# Side-chain swaps in a nanobody against an ATP synthase epsilon chain

The target was the ATP synthase epsilon chain from an unclassified Candidatus Melainabacteria.

Target sequence: MKTFKLKVITPNAIVLDTNVEQIIARSIDGEIGILPDHTPLITPLSIAPFQYWEAGDRKVAAVLGGMMEVSKEGVTIISDHAALAENIDTVVADKEKELAEAKLAQKKDKIDIQKAEMELTRLLVMLEAVELAKRLKSTRVG

Starting nanobody, numbered sequentially like the target: EVQLVESGGGVVQPGGSLRLSCVASRISISLNPMAWYRQTPGNQRDWLATITHGGRAVYADSVKGRFTVSRDNAKNTVYLQMNSLRPEDTALYYCRDLQFGYWGQGTLVTVSS

Predicted starting complex, target first:
């Protein structure tokens, strides 16, 4: 199966640097599928999970917006926050989600509300990514 | 210009229901994470609910079980279904786009007997 490079980069780390067969991502204008030799493009990404196929396995990552650049050499995603579904500890994420909800429910200054809002959004997308990854694996058992 | 427009507000008796709508011009919001807030005079905006692009939703304790957020991708619209309304739910209600951070102008809900 033909492959291309996928890199997912945040300010703190290269979260993913691997060869993939296919990506399904969500741009701000809708769902987009990337196969080898896709025409070049640059697009903003929605705050949403995306899927990739690595060595035949369909996997999921949470990406909180950012940009995707497609070239003949591969795909680069740059985002402020990204996490692979397989690396997310859902017990920790659920507890952090409850804390972010509590911060949003408290009357605080405008800056604290915005930080808690983005934190809650991040955690919800992370939990969605894990749920999607589980659903995709269960449909392959057969 | 990008605008979020809320509608569906009005006057209702305690225990009643309303459905608010939020639609965007010049952008698609049907796949964006979205939130609902409300505000009373002299107070900060209170968070009510958040919905992700995939439909996962969470709610503030004050409205959990009474309010439901949903979306209709075909209509580029997010809804807030408000049931069992109480006088303390009287407020200006805003939707907010979490992808880009836009706010709507709000729709007024008044709950009074």
């Amino acid at each position: 199966m033909k492959t291309f490079k996928l890199k997912v980069i945040t300010p703190n780390a290269i979260v993913l640097d691997t060869n993939v067969e296919q990506i399904i991502a969500r741009s701000i204008d809708g769902e987009i599928g990337i196969l080898p030799d896709h025409t070049p493009l640059i697009t903003p990404l929605s705050i949403a999970p995306f899927q990739y196929w690595e060595a035949g396995d369909r996997k999921v990552a949470a990406v909180l917006g950012g940009m995707m650049e497609v070239s003949k050499e591969g795909v680069t995603i740059i985002s402020d926050h990204a996490a692979l579904a397989e690396n997310i500890d859902t017990v920790v994420a659920d507890k952090e989600k409850e804390l972010a909800e509590a911060k949003l429910a408290q009357k605080k200054d405008k800056i604290d509300i915005q930080k808690a809002e983005m934190e809650l959004t991040r955690l919800l997308v992370m939990l969605e990514a894990v749920e999607l990854a589980k659903r995709l694996k269960s449909t392959r058992v057969g | 210009e990008v605008q979020l427009v809320e509608s569906g507000g009005g006057v209702v008796q305690p225990g009643g229901s309303l459905r608010l709508s939020c639609v965007a011009s010049r952008i698609s919001i049907s796949l964006n994470p979205m939130a609902w807030y409300r505000q009373t005079p002299g107070n900060q905006r209170d968070w009510l609910a958040t919905i992700t692009h995939g439909g996962r939703a969470v709610y503030a304790d004050s409205v959990k079980g009474r309010f439901t957020v949903s979306r209709d991708n075909a209509k580029n619209t997010v809804y807030l279904q408000m049931n069992s309304l109480r006088p303390e739910d009287t407020a200006l209600y805003y939707c907010r786009d979490l992808q880009f951070g836009y706010w709507g102008q709000g729709t007024l809900v008044t709950v009074s007997s």

All structures and effects on binding described here came from computational prediction, not from laboratory measurement.

## 1. R56K

Arg56, in the binder's CDR2, lay against target Leu127 and formed a salt bridge with Glu131. Swapping it for lysine reduced predicted binding. Lys56 kept the salt bridge and touched both Leu124 and Leu127, so the contacts did not explain the loss. A positive charge near Glu131 was evidently not enough to reproduce the arginine's contribution.

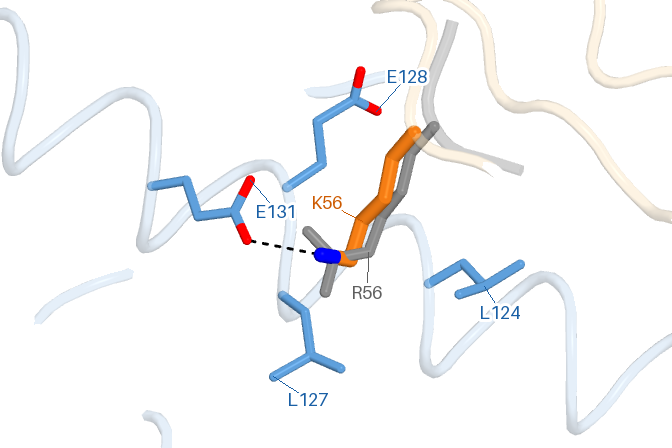
R56K beside target Leu124, Leu127, Glu128 and Glu131, with the old side chain in gray, the new one in orange and target residues in blue. Each close-up shows one of several predicted models, with close polar atoms joined by dashes; only those that persist from model to model count as bonds in the text.

## 2. G55N

Gly55, also in CDR2, only grazed target Glu128. With asparagine in its place, predicted binding was essentially unchanged. Asn55 remained just as peripheral, although binder Leu31 picked up a contact with target Arg26. The added amide probably had little to engage, and the starting design remained the running best.

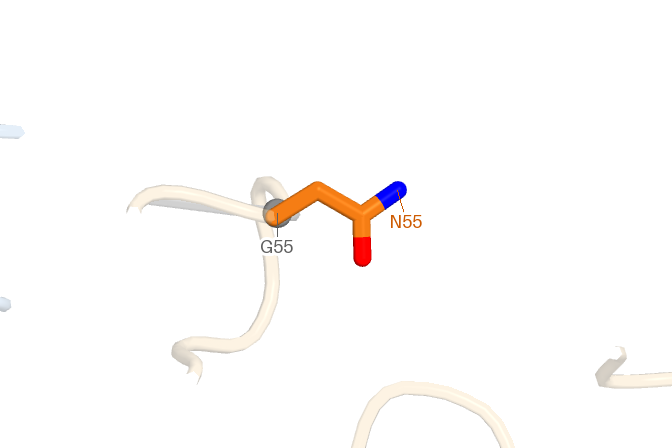
Close-up of G55N, with no target residue near enough to be drawn.

## 3. R96I

Arg96, in CDR3, rested against target Glu117 and formed a salt bridge with it. The isoleucine variant showed greatly reduced predicted binding. Ile96 made no lasting contact with the target, and a new hydrogen bond from binder Thr50 to Glu117 did not compensate. The likely cost was leaving this carboxylate without its positive partner.

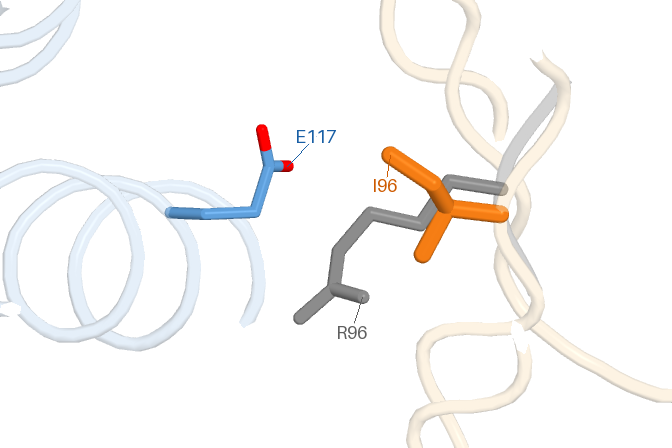
The R96I swap, shown with target Glu117.

## 4. R96P

Proline was next placed at the same position, where Arg96 paired with target Glu117. Predicted binding was again sharply reduced. Pro96 had no consistent target contact, although binder Asn32 and Thr50 gained hydrogen bonds to target Ser46 and Glu117, respectively. Similar losses from two different uncharged residues pointed to the missing salt bridge as the shared cause.

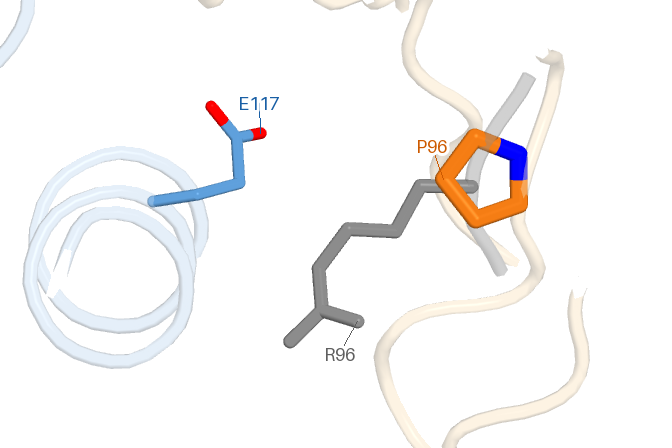
The R96P swap, shown with target Glu117.

## 5. T50P

Thr50, at the start of CDR2, sat against target Leu124. Proline here reduced predicted binding severely. The variant could not be placed reliably on the target, so no new contacts could be assigned. Proline lacks a backbone amide hydrogen and may have disturbed the strand that supports CDR2.

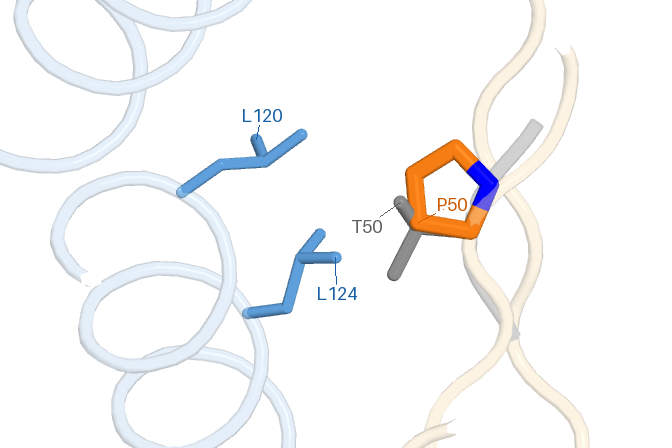
T50P with target Leu120 and Leu124, the variant laid onto the earlier design's pose.

## 6. R56P

This variant put proline in place of binder Arg56, which contacted target Leu127 and Glu131. Predicted binding was reduced. Pro56 held no stable contact with the target, while binder Trp47 lost its contact with Glu101 and Val58 lost its contact with Leu120. The compact ring probably could not reach the target helix, and its backbone constraint may have shifted other binder residues.

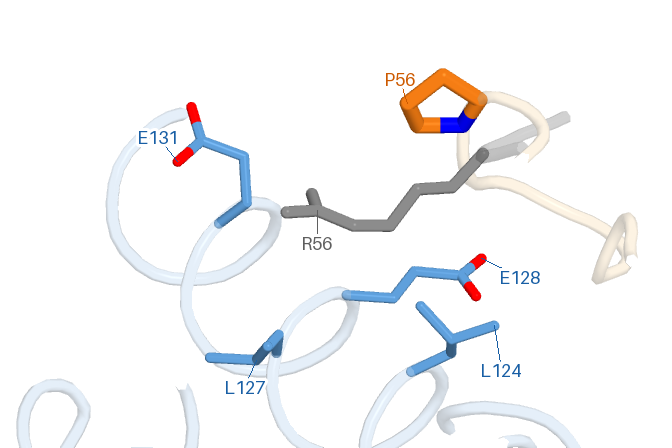
R56P alongside target Leu124, Leu127, Glu128 and Glu131.

## 7. P33G

Pro33, in CDR1, touched both Ile47 on a target strand and Thr121 on a target helix. Changing it to glycine reduced predicted binding. Gly33 kept neither contact, and binder Thr50 came away from Leu124. Binder Leu31 gained contacts with target Ile28 and Asp29 and a backbone hydrogen bond to Ser46, but these did not offset the losses. The proline ring probably both filled space and steadied the loop.

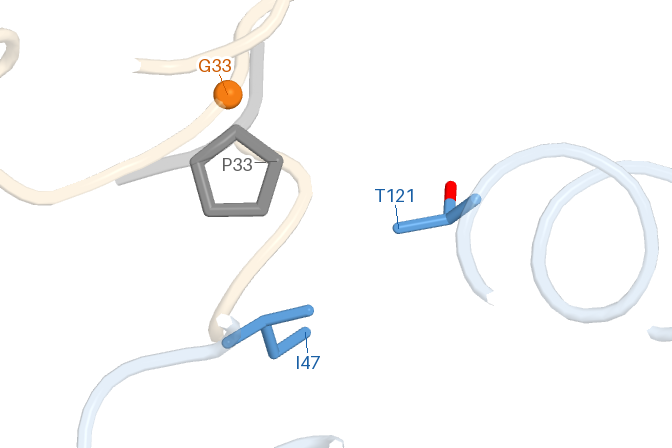
P33G near target Ile47 and Thr121.

## 8. R56N

Asparagine replaced binder Arg56, the partner of target Leu127 and Glu131. The variant's predicted binding was strongly reduced. Asn56 merely brushed Glu128, and binder Arg96 no longer nestled against Glu117. A short polar side chain probably supplied neither the arginine's charge pairing nor a useful nonpolar surface for the nearby leucines.

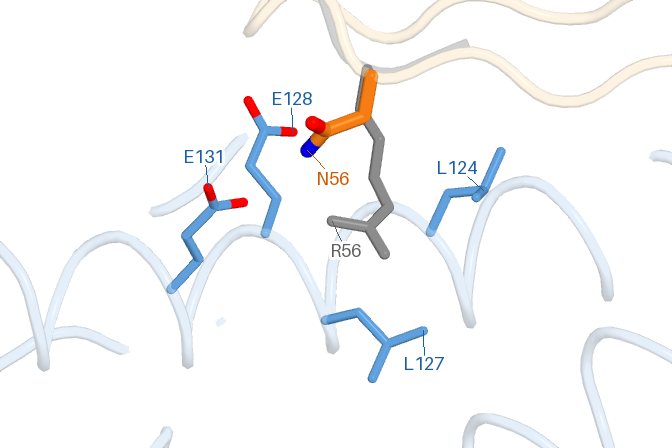
R56N shown with target Leu124, Leu127, Glu128 and Glu131.

## 9. R56Q

Glutamine, one methylene longer than asparagine, was then tried in place of binder Arg56 beside target Leu127 and Glu131. Predicted binding was greatly reduced, and no dependable binding arrangement emerged. Contacts could therefore offer no explanation, but the two amide variants together suggested that a neutral polar group suited this site poorly. The starting design was still the running best.

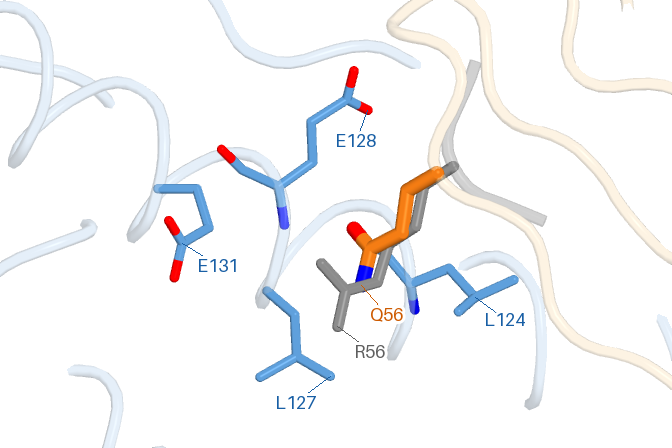
R56Q shown with target Leu124, Leu127, Glu128 and Glu131.

## 10. L98I

Leu98, in CDR3, lay against target Glu117. Its isomer isoleucine improved predicted binding. Ile98 kept that contact and also reached Thr121, one helical turn along, although binder Trp47 lost touch with Glu101. Moving the branch closer to the backbone probably gave a closer fit to the helix surface. L98I was carried forward as the running best.

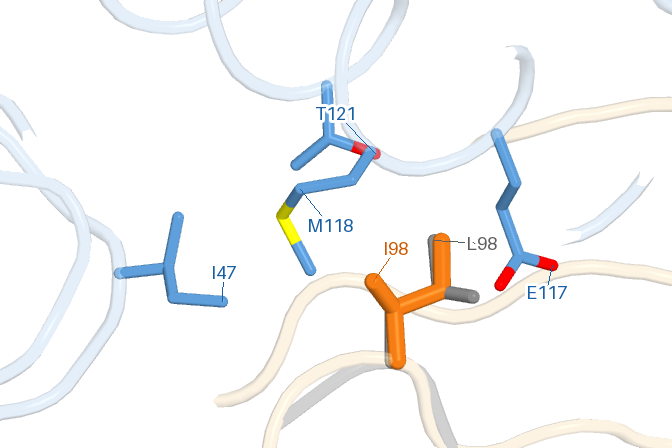
L98I among target Ile47, Glu117, Met118 and Thr121.

## 11. R56I

In the running best, binder Arg56 leaned on target Leu124 and retained its salt bridge with Glu131. Predicted binding was improved when isoleucine took its place. Ile56 gave up the salt bridge and settled against Glu128. Binder Trp47 regained its contact with Glu101, while His53 lost one with target Ala48.

The salt bridge was thus dispensable, at least alongside Ile98. A branched hydrocarbon may have suited this leucine-rich stretch of helix better than the polar side chains did, while offering more reach than proline. The running best became L98I+R56I.

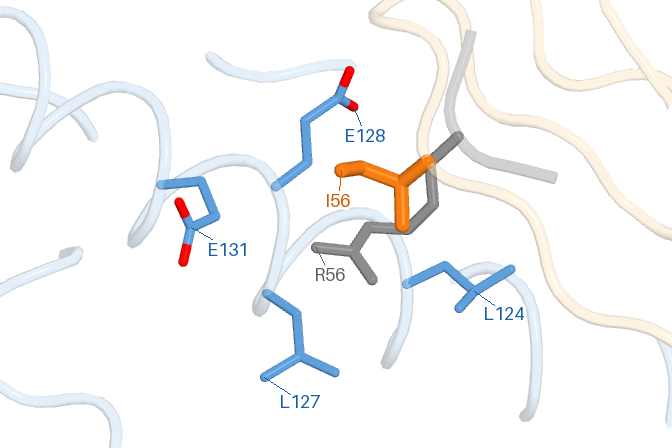
R56I next to target Leu124, Leu127, Glu128 and Glu131.

## 12. A35F

Ala35, at the end of CDR1, made only marginal contact with target Glu117. The much larger phenylalanine left predicted binding about unchanged. Phe35 met Leu104 and Glu117, and binder Ser28 and Ile98 gained contacts with target Ile28 and Met118, respectively. A hydrogen bond to the backbone of target Ile47 formed from binder Asn32, while the one from Gln99 disappeared. The gains may have been offset by this rearrangement, and the swap was not kept.

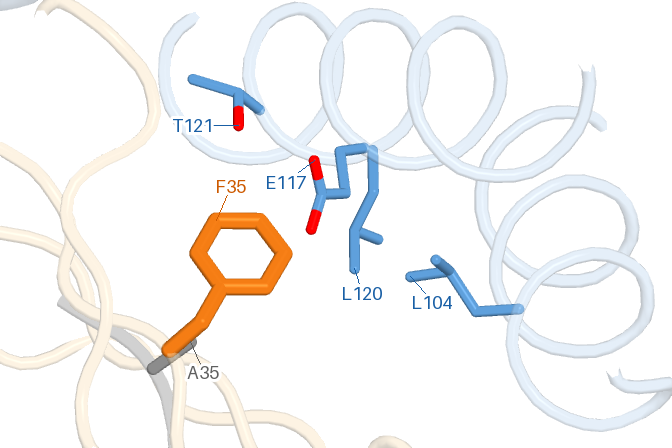
A35F with target Leu104, Glu117, Leu120 and Thr121.

## 13. T52Y

Thr52, in CDR2, contacted target Leu124 and Glu128 and hydrogen-bonded to the latter. Tyrosine caused a large reduction in predicted binding, and the binder shifted on the target. Tyr52 lay along Leu120, Thr121 and Leu124 and hydrogen-bonded to the Glu117 backbone.

Binder Ile27 and Ser28 now engaged target Ile28, and Trp47 reached Ile113. However, Trp47 left Glu101 and Leu120, and Pro33 left target Ile47. The ring was probably too large for the threonine's site, so its new contacts came at the expense of the original fit.

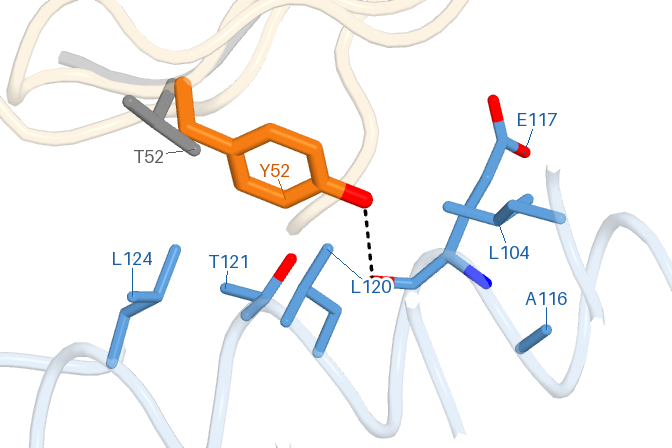
T52Y with target Leu104, Ala116, Glu117, Leu120, Thr121 and Leu124, the old binder laid onto the new pose.

## 14. S28T

Ser28, in the binder's CDR1, touched target Asp29. Predicted binding was effectively unchanged with threonine. Thr28 only skimmed target Ile28 and Asp29, suggesting that this position at the rim of the interface contributed little with either small hydroxyl side chain. The running best stayed L98I+R56I.

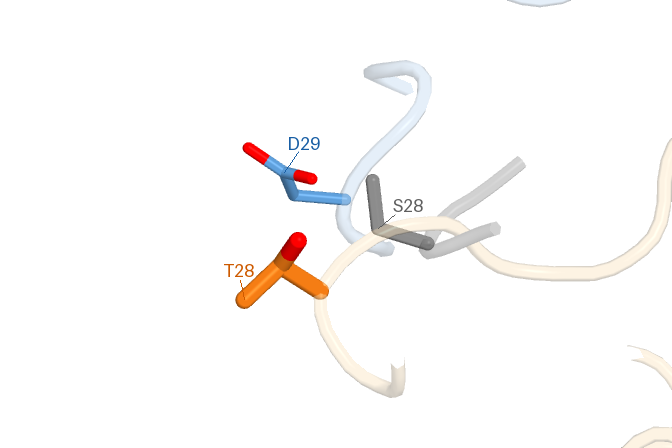
S28T beside target Asp29, the old binder laid onto the new pose.

## 15. V58Y

In the running best, Val58 of CDR2 contacted target Lys97, Glu101, Leu120 and Leu124. The swap to tyrosine reduced predicted binding. Tyr58 kept all these contacts and added a hydrogen bond to Glu101, and binder Thr52 reached Val125. However, binder Asp61 now sat close to the like-charged Glu101. That repulsion, or crowding by the ring, may have outweighed the added interactions.

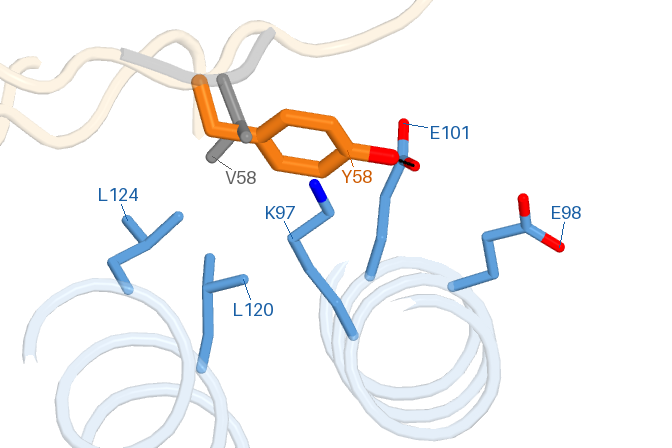
V58Y among target Lys97, Glu98, Glu101, Leu120 and Leu124.

## 16. H53P

His53, in CDR2, rested against Arg26 on a target strand. With proline there, predicted binding was heavily reduced. Pro53 lost Arg26 and came only faintly into contact with target Ile47 and Glu128. Binder Pro33 and Gln99 both lost their close fit to Ile47, and Gln99 lost its hydrogen bond to the Leu45 backbone. Removing the imidazole or constraining the loop probably loosened this whole side of the interface.

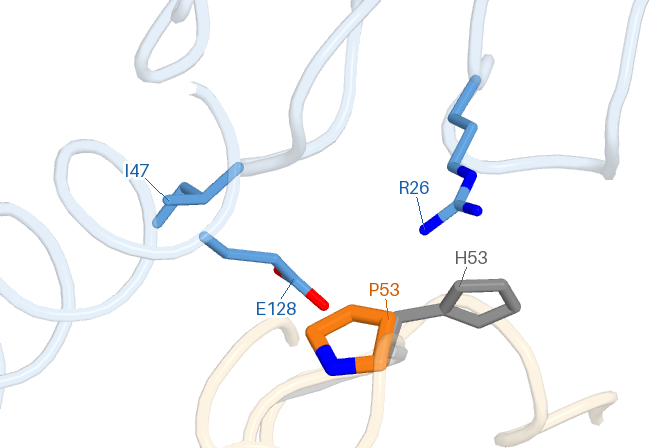
H53P near target Arg26, Ile47 and Glu128.

## 17. V58G

Glycine removed the side chain of binder Val58, which lay among target Lys97, Glu101, Leu120 and Leu124. This improved predicted binding. Gly58 itself had only glancing contact with Lys97, Glu101 and Leu124, but its neighbors gained: Thr52 met Val125, Ile56 met Leu124, and the Ala57 backbone hydrogen-bonded to Lys97. Together with the tyrosine result, this suggested that less bulk let CDR2 settle closer to the target helices. V58G was carried forward.

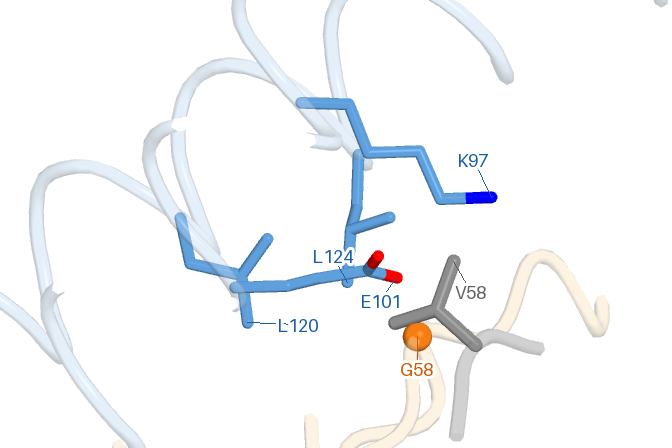
V58G with target Lys97, Glu101, Leu120 and Leu124.

## The final design

The best design overall was R56I+V58G+L98I. Its predicted binding was greatly improved over the start, and its interface was modelled with confidence.

Final nanobody sequence: EVQLVESGGGVVQPGGSLRLSCVASRISISLNPMAWYRQTPGNQRDWLATITHGGIAGYADSVKGRFTVSRDNAKNTVYLQMNSLRPEDTALYYCRDIQFGYWGQGTLVTVSS

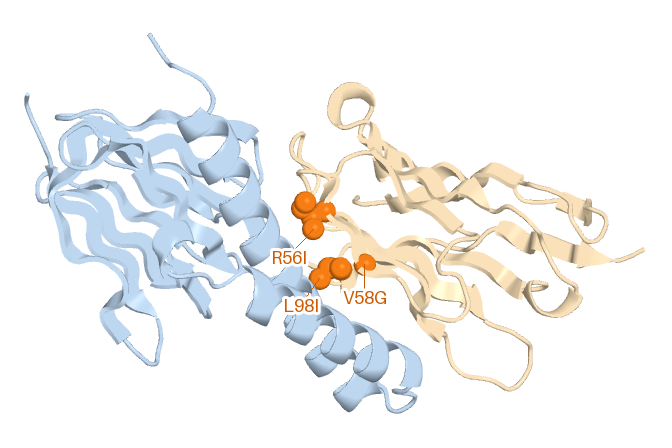
The whole final complex, with the target in pale blue, the binder in pale orange and the side chains that differ from the start as orange spheres.

## What the predictions favored

The modelled interface centered on the target's helical surface between Lys97 and Glu128. At Glu117, the predictions favored a positive partner, binder Arg96, supported by a hydrogen bond from Tyr37 and by the branched Ile98, which also reached Thr121. Near target Leu124, Leu127 and Glu128, they favored compact CDR2 side chains: Thr50, the hydrogen-bonding Thr52 and the nonpolar Ile56. Glycine was preferred at binder position 58, where the flanking Ala57 and Tyr59 backbones hydrogen-bonded to target Lys97 and Glu101.

On the target's strand and loop side, the predictions favored keeping binder Pro33 against Ile47 and Thr121, and His53 against Arg26. Several other residues contributed contacts but were never varied. Binder Gln99 hydrogen-bonded to the backbone of target Leu45 and Ile47, Phe100 covered Ile28, and Trp47 spanned Glu101, Leu104, Ala105 and Leu120. Binder Asp46 and Lys64 formed salt bridges with target Lys108 and Glu101, respectively.

The predictions disfavored losing the charge at binder position 96, tyrosine at 52 or 58, glycine at 33, lysine or an amide at 56, and proline at 50, 53, 56 or 96. The swaps at 28, 35 and 55 made little difference. Overall, they favored preserving the Glu117 salt bridge and fitting the helices closely with modest side chains over adding bulk to gain contacts.